The surface covered by the binder on ribonuclease HII, from the Bacteroidota/Chlorobiota group, is mixed. Greasy side chains, aromatic ones among them, lie beside acidic residues, with a few basic and polar groups at the edges. The enzyme belongs to a family that cuts RNA strands paired with DNA. Everything told here, shapes and binding outcomes alike, was computed from modelled complexes, and none of it was measured.

Target, ribonuclease HII: MKTATTTLEESFWSSGHLVAGVDEVGRGALAGPVVACAVVLNPERIPSKVADSKSLSADQRQQLADQIFTDSLAVFVAQRDNVHIDRVNILEATFDAMFEAIRGLRQRPDHLLIDGNRFRQHPIPSTTVVRGDASSVSIAAASIVAKVVRDTWMRQEAELMWPKYGFARHVGYGTVAHRNAILTHGPCEIHRRTFLKNILP

Starting binder, a minibinder of 86 residues: MSEEERERTVKETRKELSKKAKEAVKEEGLKGIHVMVFPGRSEDEDGKFENIAIAVLFPTDTSEEEKEKIEEKFEELIEEFLEEEN

Predicted structure:
Amino acid sequence: MKTATTTLEESFWSSGHLVAGVDEVGRGALAGPVVACAVVLNPERIPSKVADSKSLSADQRQQLADQIFTDSLAVFVAQRDNVHIDRVNILEATFDAMFEAIRGLRQRPDHLLIDGNRFRQHPIPSTTVVRGDASSVSIAAASIVAKVVRDTWMRQEAELMWPKYGFARHVGYGTVAHRNAILTHGPCEIHRRTFLKNILP
Amino acid sequence: MSEEERERTVKETRKELSKKAKEAVKEEGLKGIHVMVFPGRSEDEDGKFENIAIAVLFPTDTSEEEKEKIEEKFEELIEEFLEEEN
């Protein structure tokens, strides 16, 4: 079983360079934003559970996100909403969110580790890492923060505003319950209309 | 302070600060802004926030002027909160 390590970061850190990990959450959801996070870790203060976070409860994941904010050199979160996703597409919206997250870092990195197999050209040198949240502690940290921020918004604000869809349980992903709610009630304001073609012709 | 007591203190502090941040957003008449409060870079082991980070998710079409207005408001809120709690 593969868990994230510091292997990709080590040559940069040993040379005195700063590295940002970048990841997104919510790309596959039927509703809500795609959320991206960029993190510049402090090599001497990496929270221990970043590498093995998959079994954490929501409360434990919140605590881990808090540790990441406390111990990292920089953290920034950005999003693109469902209207933007429908306008440009999910790939471009994800890159837009990632660019904003990187631009917001108060500690400018020397290199970017980007989750996935594709990224736009960026002034800061970048490396894409397929399944990077399982390889890089920097990407894993970004993934954890993005997930906490997005899931909390879906469970709290989205559930309050649109209670008919079950956002507190599925956070916008296309479960059977979510699809049935869309068929029964129609889509709400945060649904990604271009994602609903197979549900609502 | 035990780990459980520290985590309880952080949760209580987040709740209070998040309420104030949401009130500030409402006072500016802005909608659709999501705010989450985190401890910032800190050496305080009691779970109190010595520095504060606010994750703000703006709707995509929020103008730069609106973003700057809210960011200034949050900087004021953070300064006031830290003065009162420290």
């Amino acid at each position: 079983m593969k868990t994230a390590t510091t292997t990709l970061e080590e040559s940069f850190w040993s040379s005195g360079h700063l590295v940002a990990g970048v990841d997104e959450v919510g790309r596959g959801a039927l509703a809500g934003p795609v959320v991206a996070c960029a993190v510049v870790l402090n090599p001497e203060r990496i929270p221990s559970k970043v590498a093995d976070s998959k079994s954490l409860s929501a409360d434990q994941r919140q605590q881990l996100a808090d540790q990441i904010f406390t111990d990292s050199l920089a953290v920034f979160v950005a999003q693109r909403d469902n209207v933007h996703i429908d306008r440009v597409n999910i790939l471009e919206a994800t890159f837009d969110a990632m660019f904003e997250a990187i631009r917001g870092l108060r500690q400018r990195p020397d290199h970017l580790l980007i989750d996935g197999n594709r990224f736009r050209q960026h002034p800061i040198p970048s490396t894409t890492v397929v399944r990077g949240d399982a390889s890089s502690v920097s990407i894993a940290a970004a993934s954890i923060v993005a997930k906490v921020v997005r899931d909390t918004w879906m469970r709290q604000e989205a559930e309050l505003m649109w209670p008919k869809y079950g956002f507190a349980r599925h956070v916008g992903y296309g479960t059977v319950a979510h699809r049935n709610a869309i068929l029964t009630h129609g889509p709400c304001e945060i649904h990604r209309r271009t994602f609903l073609k197979n549900i609502l012709p | 302070m035990s780990e459980e007591e520290r985590e309880r203190t952080v949760k209580e502090t987040r709740k209070e600060l998040s309420k104030k941040a949401k009130e500030a957003v409402k006072e500016e008449g802005l909608k659709g802004i999501h705010v989450m409060v985190f401890p910032g870079r800190s050496e305080d082991e009691d779970g109190k926030f010595e520095n504060i980070a606010i994750a703000v998710l703006f709707p995509t079409d929020t103008s730069e002027e609106e973003k700057e207005k809210i960011e200034e408001k949050f900087e004021e809120l953070i300064e006031e909160f830290l003065e009162e709690e420290n």

In the starting model, the binder's first helix faced the target's acidic side: Lys11 paired with target Asp59, Arg14 with Asp66 and Lys22 with Glu157. Its first strand placed His34 on target Trp153, Met36 on Val149 and Thr152, and Phe38 on Asp66, Phe69 and Val149. From the second strand, Leu57 met Val77, Ala78, Gln79 and Val149. In the loop that follows, Phe58 and Thr60 hydrogen-bonded to target Gln79 and Asp81. Each variant below was built on the current lead, the best design up to that point.

**Methionine 36 to arginine**

The binder was changed by one swap, methionine 36 to arginine, and what followed for predicted binding was a severe impairment. Met36, on the first strand, had rested on target Val149 and Thr152. With Arg36 the model could not settle on a trustworthy placement. A likely reason is that a long charged side chain was a poor replacement for an uncharged one beside Val149. The lead stayed as it was.

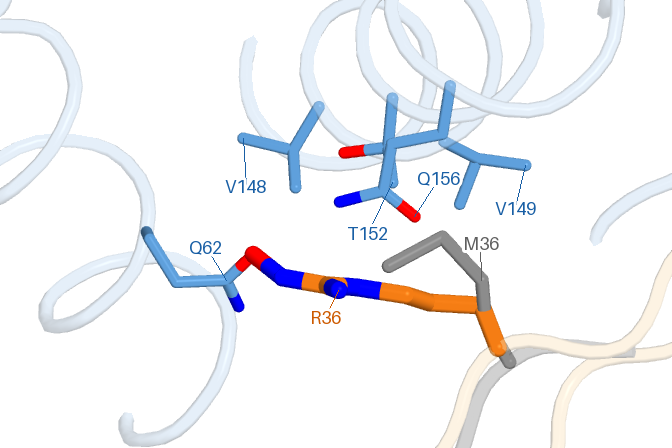
Methionine 36 to arginine, with the old side chain in gray, the new one in orange and target residues, including Val149 and Thr152, in blue. Each close-up shows one of several predicted models, with close polar atoms joined by dashes; the description keeps to bonds found in a majority of the models.

**Glutamate 7 to glutamine, with aspartate 61 to asparagine**

Under these two swaps, the interface was predicted to become neither stronger nor weaker. Residue 7, on the first helix, lay against target Gln63 both before and after. Residue 61, in a loop, had no steady partner on the target in either form. Both swaps removed a negative charge while nearly keeping the side chain's size, and neither charge appears to have mattered much here. The pair was not carried forward.

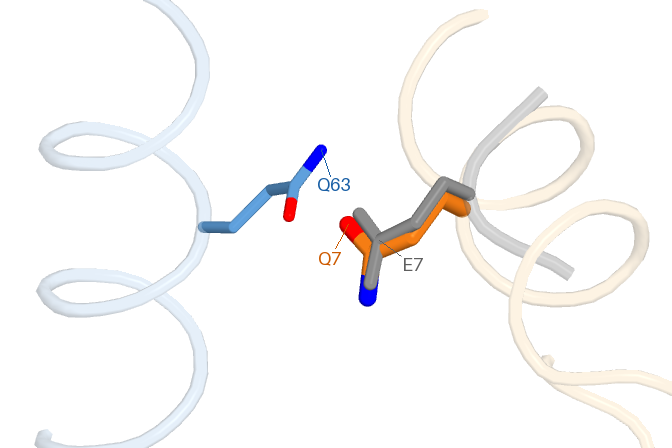
Glutamate 7 to glutamine, beside target Gln63.

**Glutamate 7 to glutamine, with alanine 53 to histidine**

The best estimate was that this pair of swaps strengthened binding. Gln7 again lay against target Gln63. On the second strand, Ala53 had touched target Phe69, and His53 kept that partner with a larger, aromatic side chain, which may have covered Phe69 better. The glutamine had made no visible difference when paired with asparagine 61, so suspicion falls on histidine, though it was never tested alone. Both swaps entered the lead.

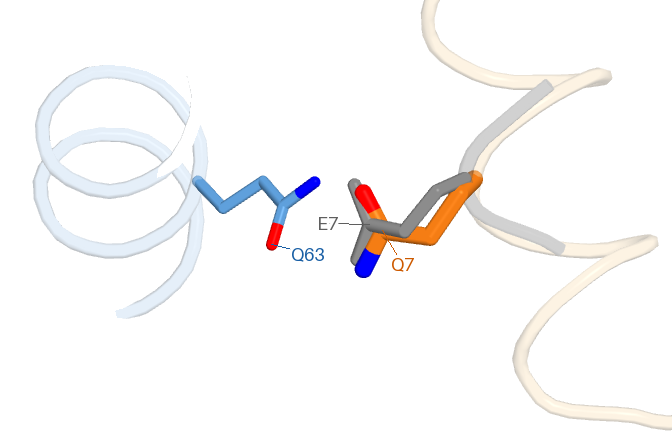
Glutamate 7 to glutamine, beside target Gln63.

**Histidine 34 to phenylalanine**

The phenylalanine 34 variant was predicted to engage the target more strongly than the current lead did. On the first strand, His34 had met only target Trp153, whereas Phe34 reached Thr152, Trp153 and Glu157. The salt bridge from the binder's Lys22 to target Glu157 disappeared from the model. The broader contact of a greasy aromatic ring, notably with Trp153, probably outweighed that loss. The swap was kept.

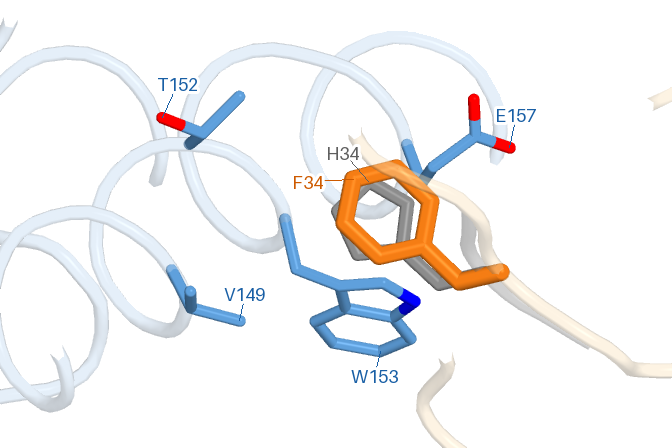
Histidine 34 to phenylalanine, with target Val149, Thr152, Trp153 and Glu157.

**Alanine 55 to serine**

Were the binder to take on serine in place of alanine 55, the expected result would be a loss of binding. This second-strand residue only grazed the target, Ala55 near Phe69 and Ser55 near Val77 and Val149. The serine brought a polar hydroxyl close to greasy neighbours with no hydrogen bond to show for it, which may be the cost. The lead did not change.

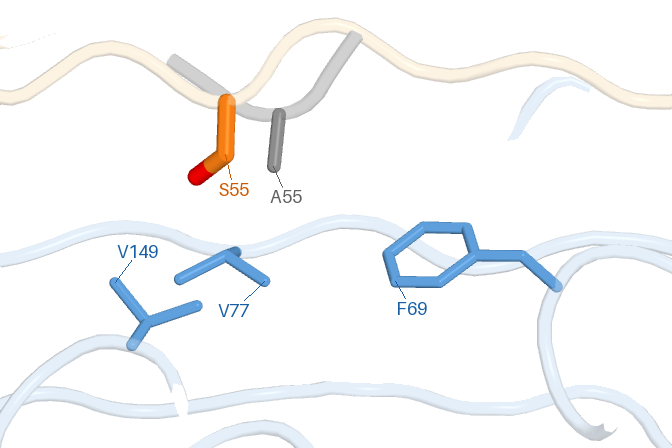
Alanine 55 to serine, with target Phe69, Val77 and Val149.

**Phenylalanine 38 to lysine**

When lysine replaced phenylalanine 38, predicted contact with the target weakened drastically. Phe38, on the first strand, had been surrounded by target Ala65, Asp66, Phe69 and Val149. Lys38 left the model without a reliable arrangement. Asp66 might seem to invite a positive charge, but the loss of a greasy ring beside Ala65, Phe69 and Val149 probably cost more. The swap was dropped.

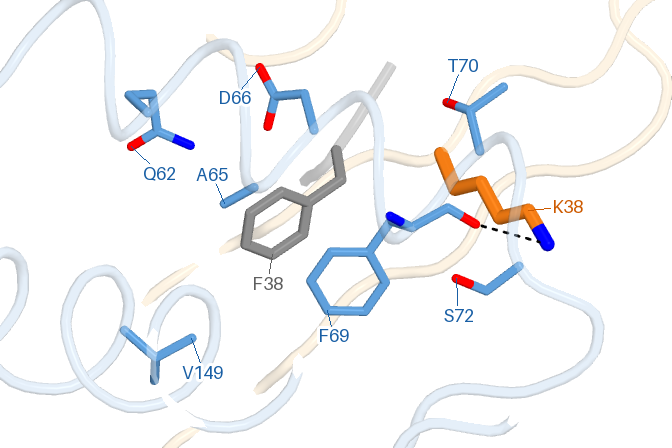
Phenylalanine 38 to lysine, with target residues including Ala65, Asp66, Phe69 and Val149.

**Phenylalanine 38 to tyrosine**

The binder was changed by a much gentler swap at the same position, phenylalanine 38 to tyrosine, yet what followed was again a large predicted impairment. Tyr38 met the same target residues as Phe38 had: Ala65, Asp66, Phe69 and Val149. The contact list therefore does not explain the drop. The one chemical difference is a hydroxyl group, and perhaps this largely greasy setting had no good place for it. The lead kept Phe38.

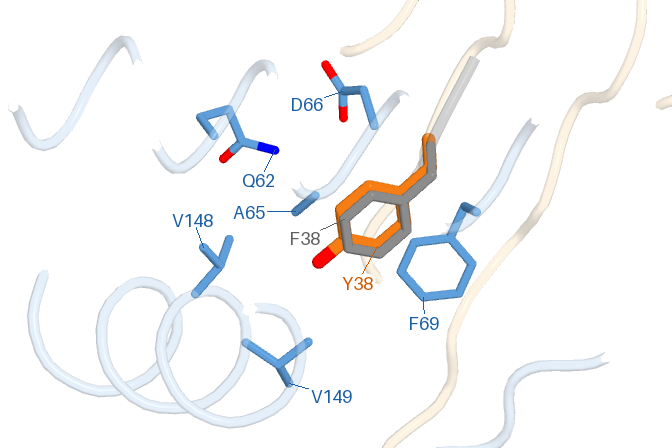
Phenylalanine 38 to tyrosine, with target residues including Ala65, Asp66, Phe69 and Val149.

**Methionine 36 to glutamate**

Under this swap, the interface was predicted to become weaker. Met36 had lain against target Val149 and Thr152. Glu36 gained hydrogen bonds to Gln62 and Thr152 but gave up Val149, and elsewhere the binder's Asn51 lost its contacts with target Thr70. As with arginine, a charge was probably unwelcome next to Val149, and the new hydrogen bonds did not make up for it. Methionine stayed.

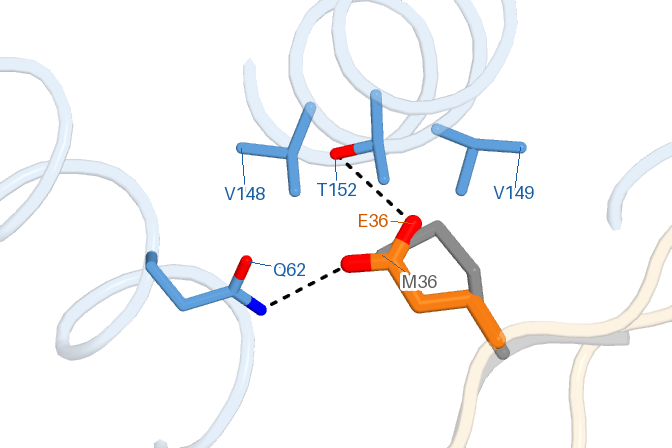
Methionine 36 to glutamate, with target Gln62, Val148, Val149 and Thr152.

**Phenylalanine 34 to aspartate**

The best estimate was that this swap weakened binding. Phe34 had spread over target Thr152, Trp153 and Glu157. Asp34 kept Trp153, adding a hydrogen bond to it, but brought its negative charge near that of Glu157. The binder's Lys22 regained its salt bridge with Glu157, and this was not enough to compensate. The loss of the aromatic ring and the repulsion between like charges both plausibly contributed. The lead kept Phe34.

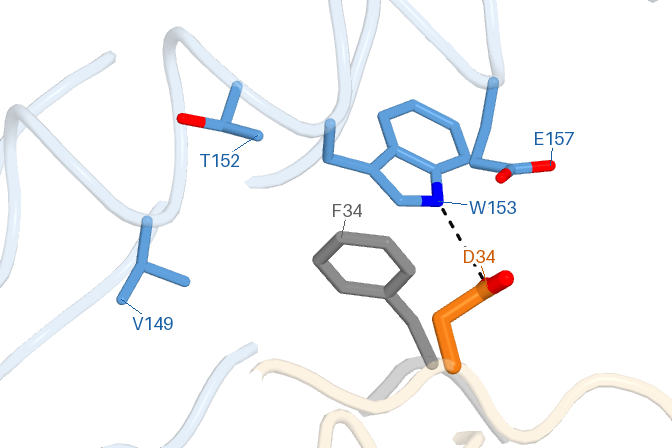
Phenylalanine 34 to aspartate, with target Val149, Thr152, Trp153 and Glu157.

**Arginine 14 to alanine, with glutamate 71 to aspartate**

The variant carrying both swaps was predicted to engage the target less strongly than the current lead did. On the first helix, Arg14 had rested on target Gln62 and formed a salt bridge with Asp66, and Ala14 kept neither. On the second helix, Glu71 had only brushed Phe76, and Asp71 met nothing steadily. The lost salt bridge is the more obvious suspect, but the two swaps were not separated. Neither was kept.

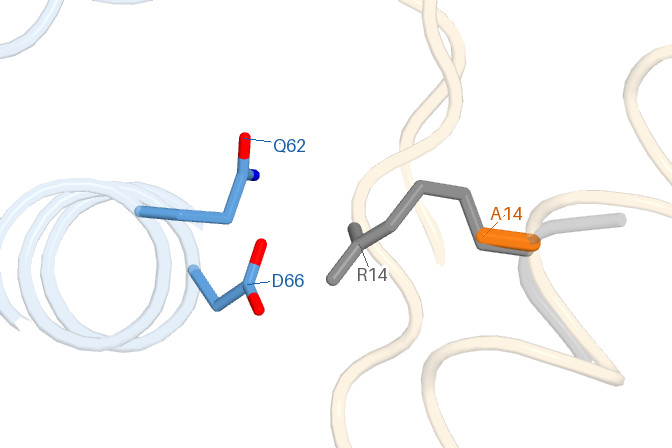
Arginine 14 to alanine, with target Gln62 and Asp66.

**Glutamate 3 to aspartate**

Were the binder to take on aspartate in place of glutamate 3, the expected result would be no real change in binding. This residue, near the start of the first helix, had no steady contact with the target in either form, and the negative charge was retained. A small gain, Leu57 touching target Val35, came with no clear benefit. The lead stayed put.

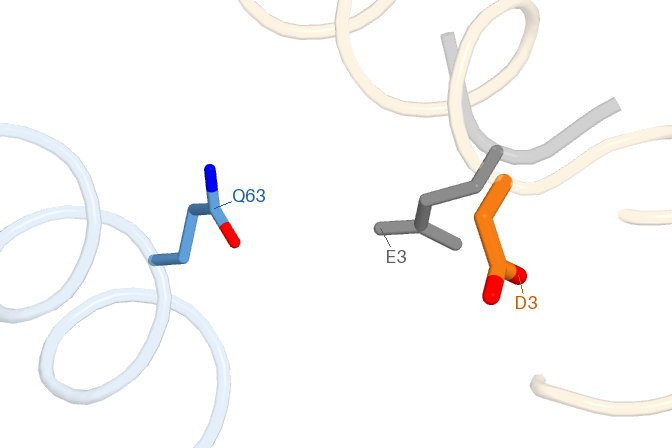
Glutamate 3 to aspartate, with target Gln63.

**Methionine 36 to glycine**

When glycine replaced methionine 36, predicted contact with the target weakened. Gly36 no longer met Val149 or Thr152, and the whole binder shifted in the model. Lys22 regained its salt bridge with target Glu157, while Phe34 lost touch with Glu157 and Asn51 with Thr70. Glycine has no side chain to fill the space and makes a strand more flexible, either of which could account for the result. Methionine remained in the lead.

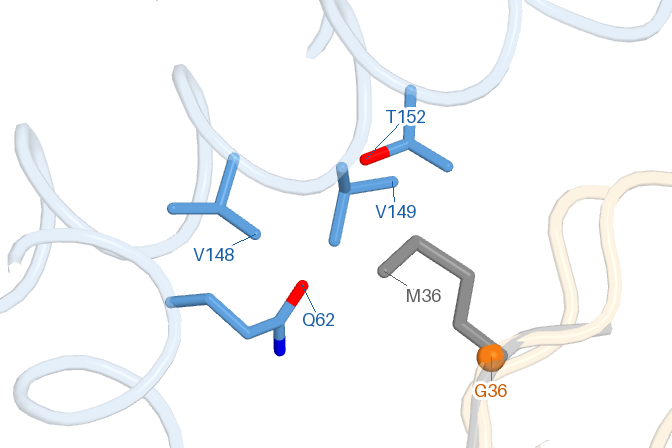
Methionine 36 to glycine, with target Gln62, Val148, Val149 and Thr152.

**Valine 56 to phenylalanine**

The binder was changed by one swap on the second strand, valine 56 to phenylalanine, and what followed was a predicted enhancement. The residue itself merely grazed target Val77 before and after. The visible gains lay elsewhere: Lys22 paired with target Glu157, Glu71 with Arg106, and Leu57 reached Trp153, while Asn51 lost a hydrogen bond to the backbone of Thr70. Any benefit was probably indirect, and the contacts do not show how it arose. The swap joined the lead.

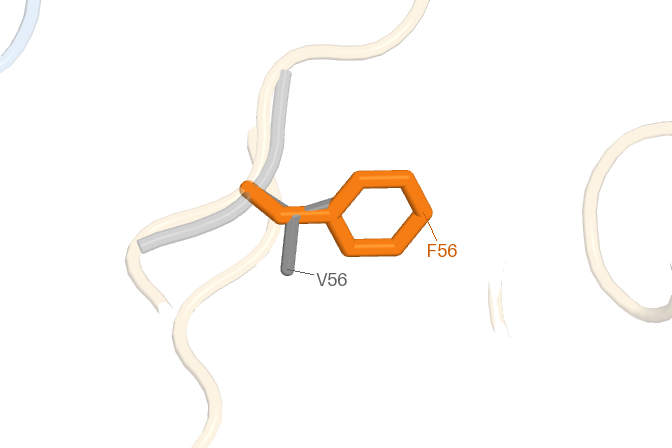
Valine 56 to phenylalanine, with no target residue close enough to be drawn.

**Lysine 19 to proline, with threonine 60 to serine**

Under these two swaps, the interface was predicted to become weaker. Residue 19, on the first helix, had no steady target contact in either form. Ser60 kept the loop's hydrogen bonds to target Asp81 and its contact with His84 but lost Arg80, and Glu71 lost its salt bridge with Arg106. Proline tends to disrupt helices, so it may have done the harm from a distance, but the pair cannot be untangled. Both were discarded.

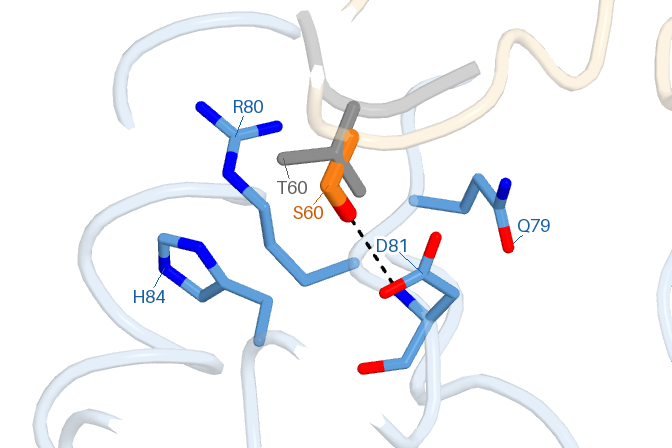
Threonine 60 to serine, with target Gln79, Arg80, Asp81 and His84.

**Arginine 41 to lysine**

The best estimate was that this swap left binding essentially unchanged. Arg41, in a loop, had scarcely met target Thr70, and Lys41 did the same. With the positive charge preserved and so little contact at stake, a neutral result is unsurprising. The lead kept arginine.

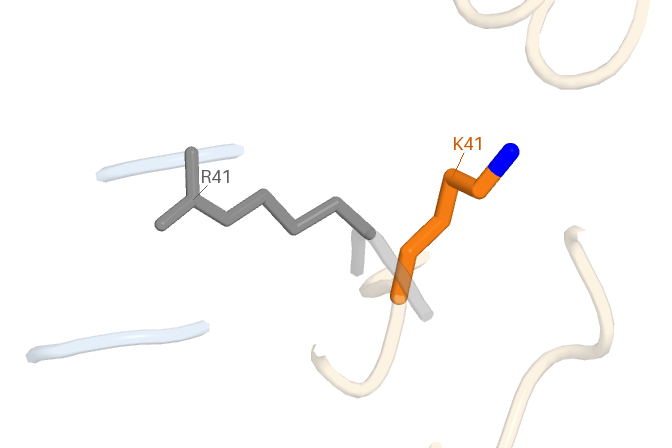
Arginine 41 to lysine, with no target residue close enough to be drawn.

**Methionine 36 to alanine**

The alanine 36 variant was predicted to engage the target about as strongly as the current lead did. Ala36 only skimmed Val149 and gave up Thr152, while the binder's Phe38 picked up Val148 and Val149, and Ala55 picked up Val77. Glu71 lost its salt bridge with Arg106. Those new greasy contacts may have offset what the shorter side chain gave away. The lead was not replaced.

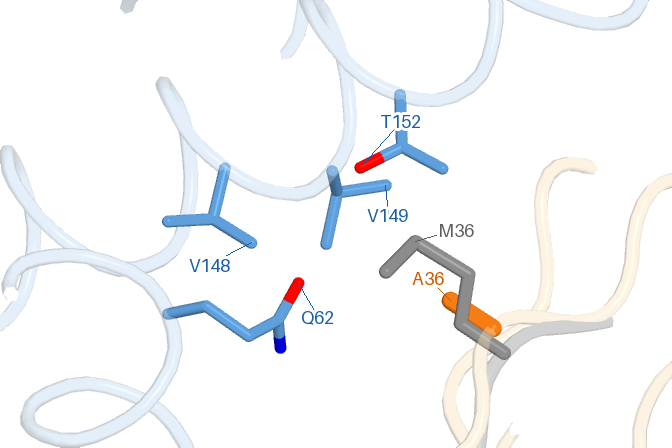
Methionine 36 to alanine, with target Gln62, Val148, Val149 and Thr152.

**What this target wants from a binder**

The overall best was the lead carrying glutamine 7, phenylalanine 34, histidine 53 and phenylalanine 56, predicted to bind far better than the starting design.

Final binder: MSEEERQRTVKETRKELSKKAKEAVKEEGLKGIFVMVFPGRSEDEDGKFENIHIAFLFPTDTSEEEKEKIEEKFEELIEEFLEEEN

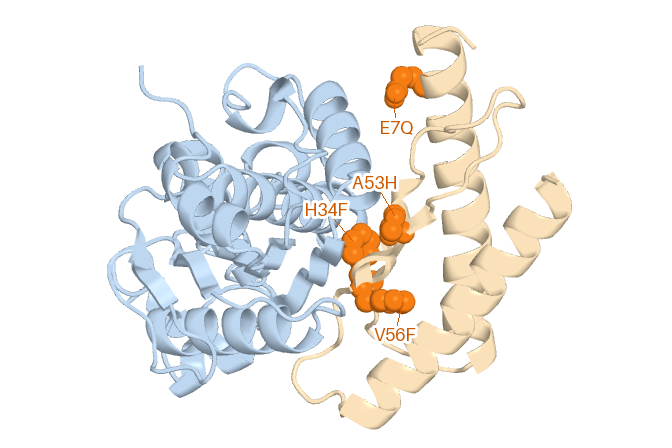
The whole final complex, with the target in pale blue, the binder in pale orange and the side chains that differ from the start as orange spheres.

The predictions favor a greasy centre on the first strand. Position 38 needs phenylalanine, since even tyrosine fared far worse. Position 34 favors a greasy aromatic over histidine or aspartate, facing target Trp153 near Glu157. Position 36 wants an uncharged side chain: methionine and alanine fared alike, while arginine, glutamate and glycine all lost ground.

On the second strand, histidine at 53, against Phe69, looks helpful, though it arrived together with glutamine 7. Phenylalanine at 56 helped by a route the contacts leave unclear, and serine at 55 is best avoided.

Around this centre, the first helix offers positive charges to the target's acids: Lys11 to Asp59, Arg14 to Asp66 and Lys22 to Glu157. Arg14 seems worth keeping, although its removal was tested only alongside another swap. The Lys22 pairing came and went without tracking the outcome, so it looks secondary. Thr60 holds Asp81 through hydrogen bonds, and whether serine could serve there is unsettled. On the second helix, Glu64, Glu71 and Glu75 face target Arg103 and Arg106, and Lys67 faces Glu100, but these pairings went largely untested. Above all, the predictions advise against placing charge in the greasy centre, or a negative charge near Glu157.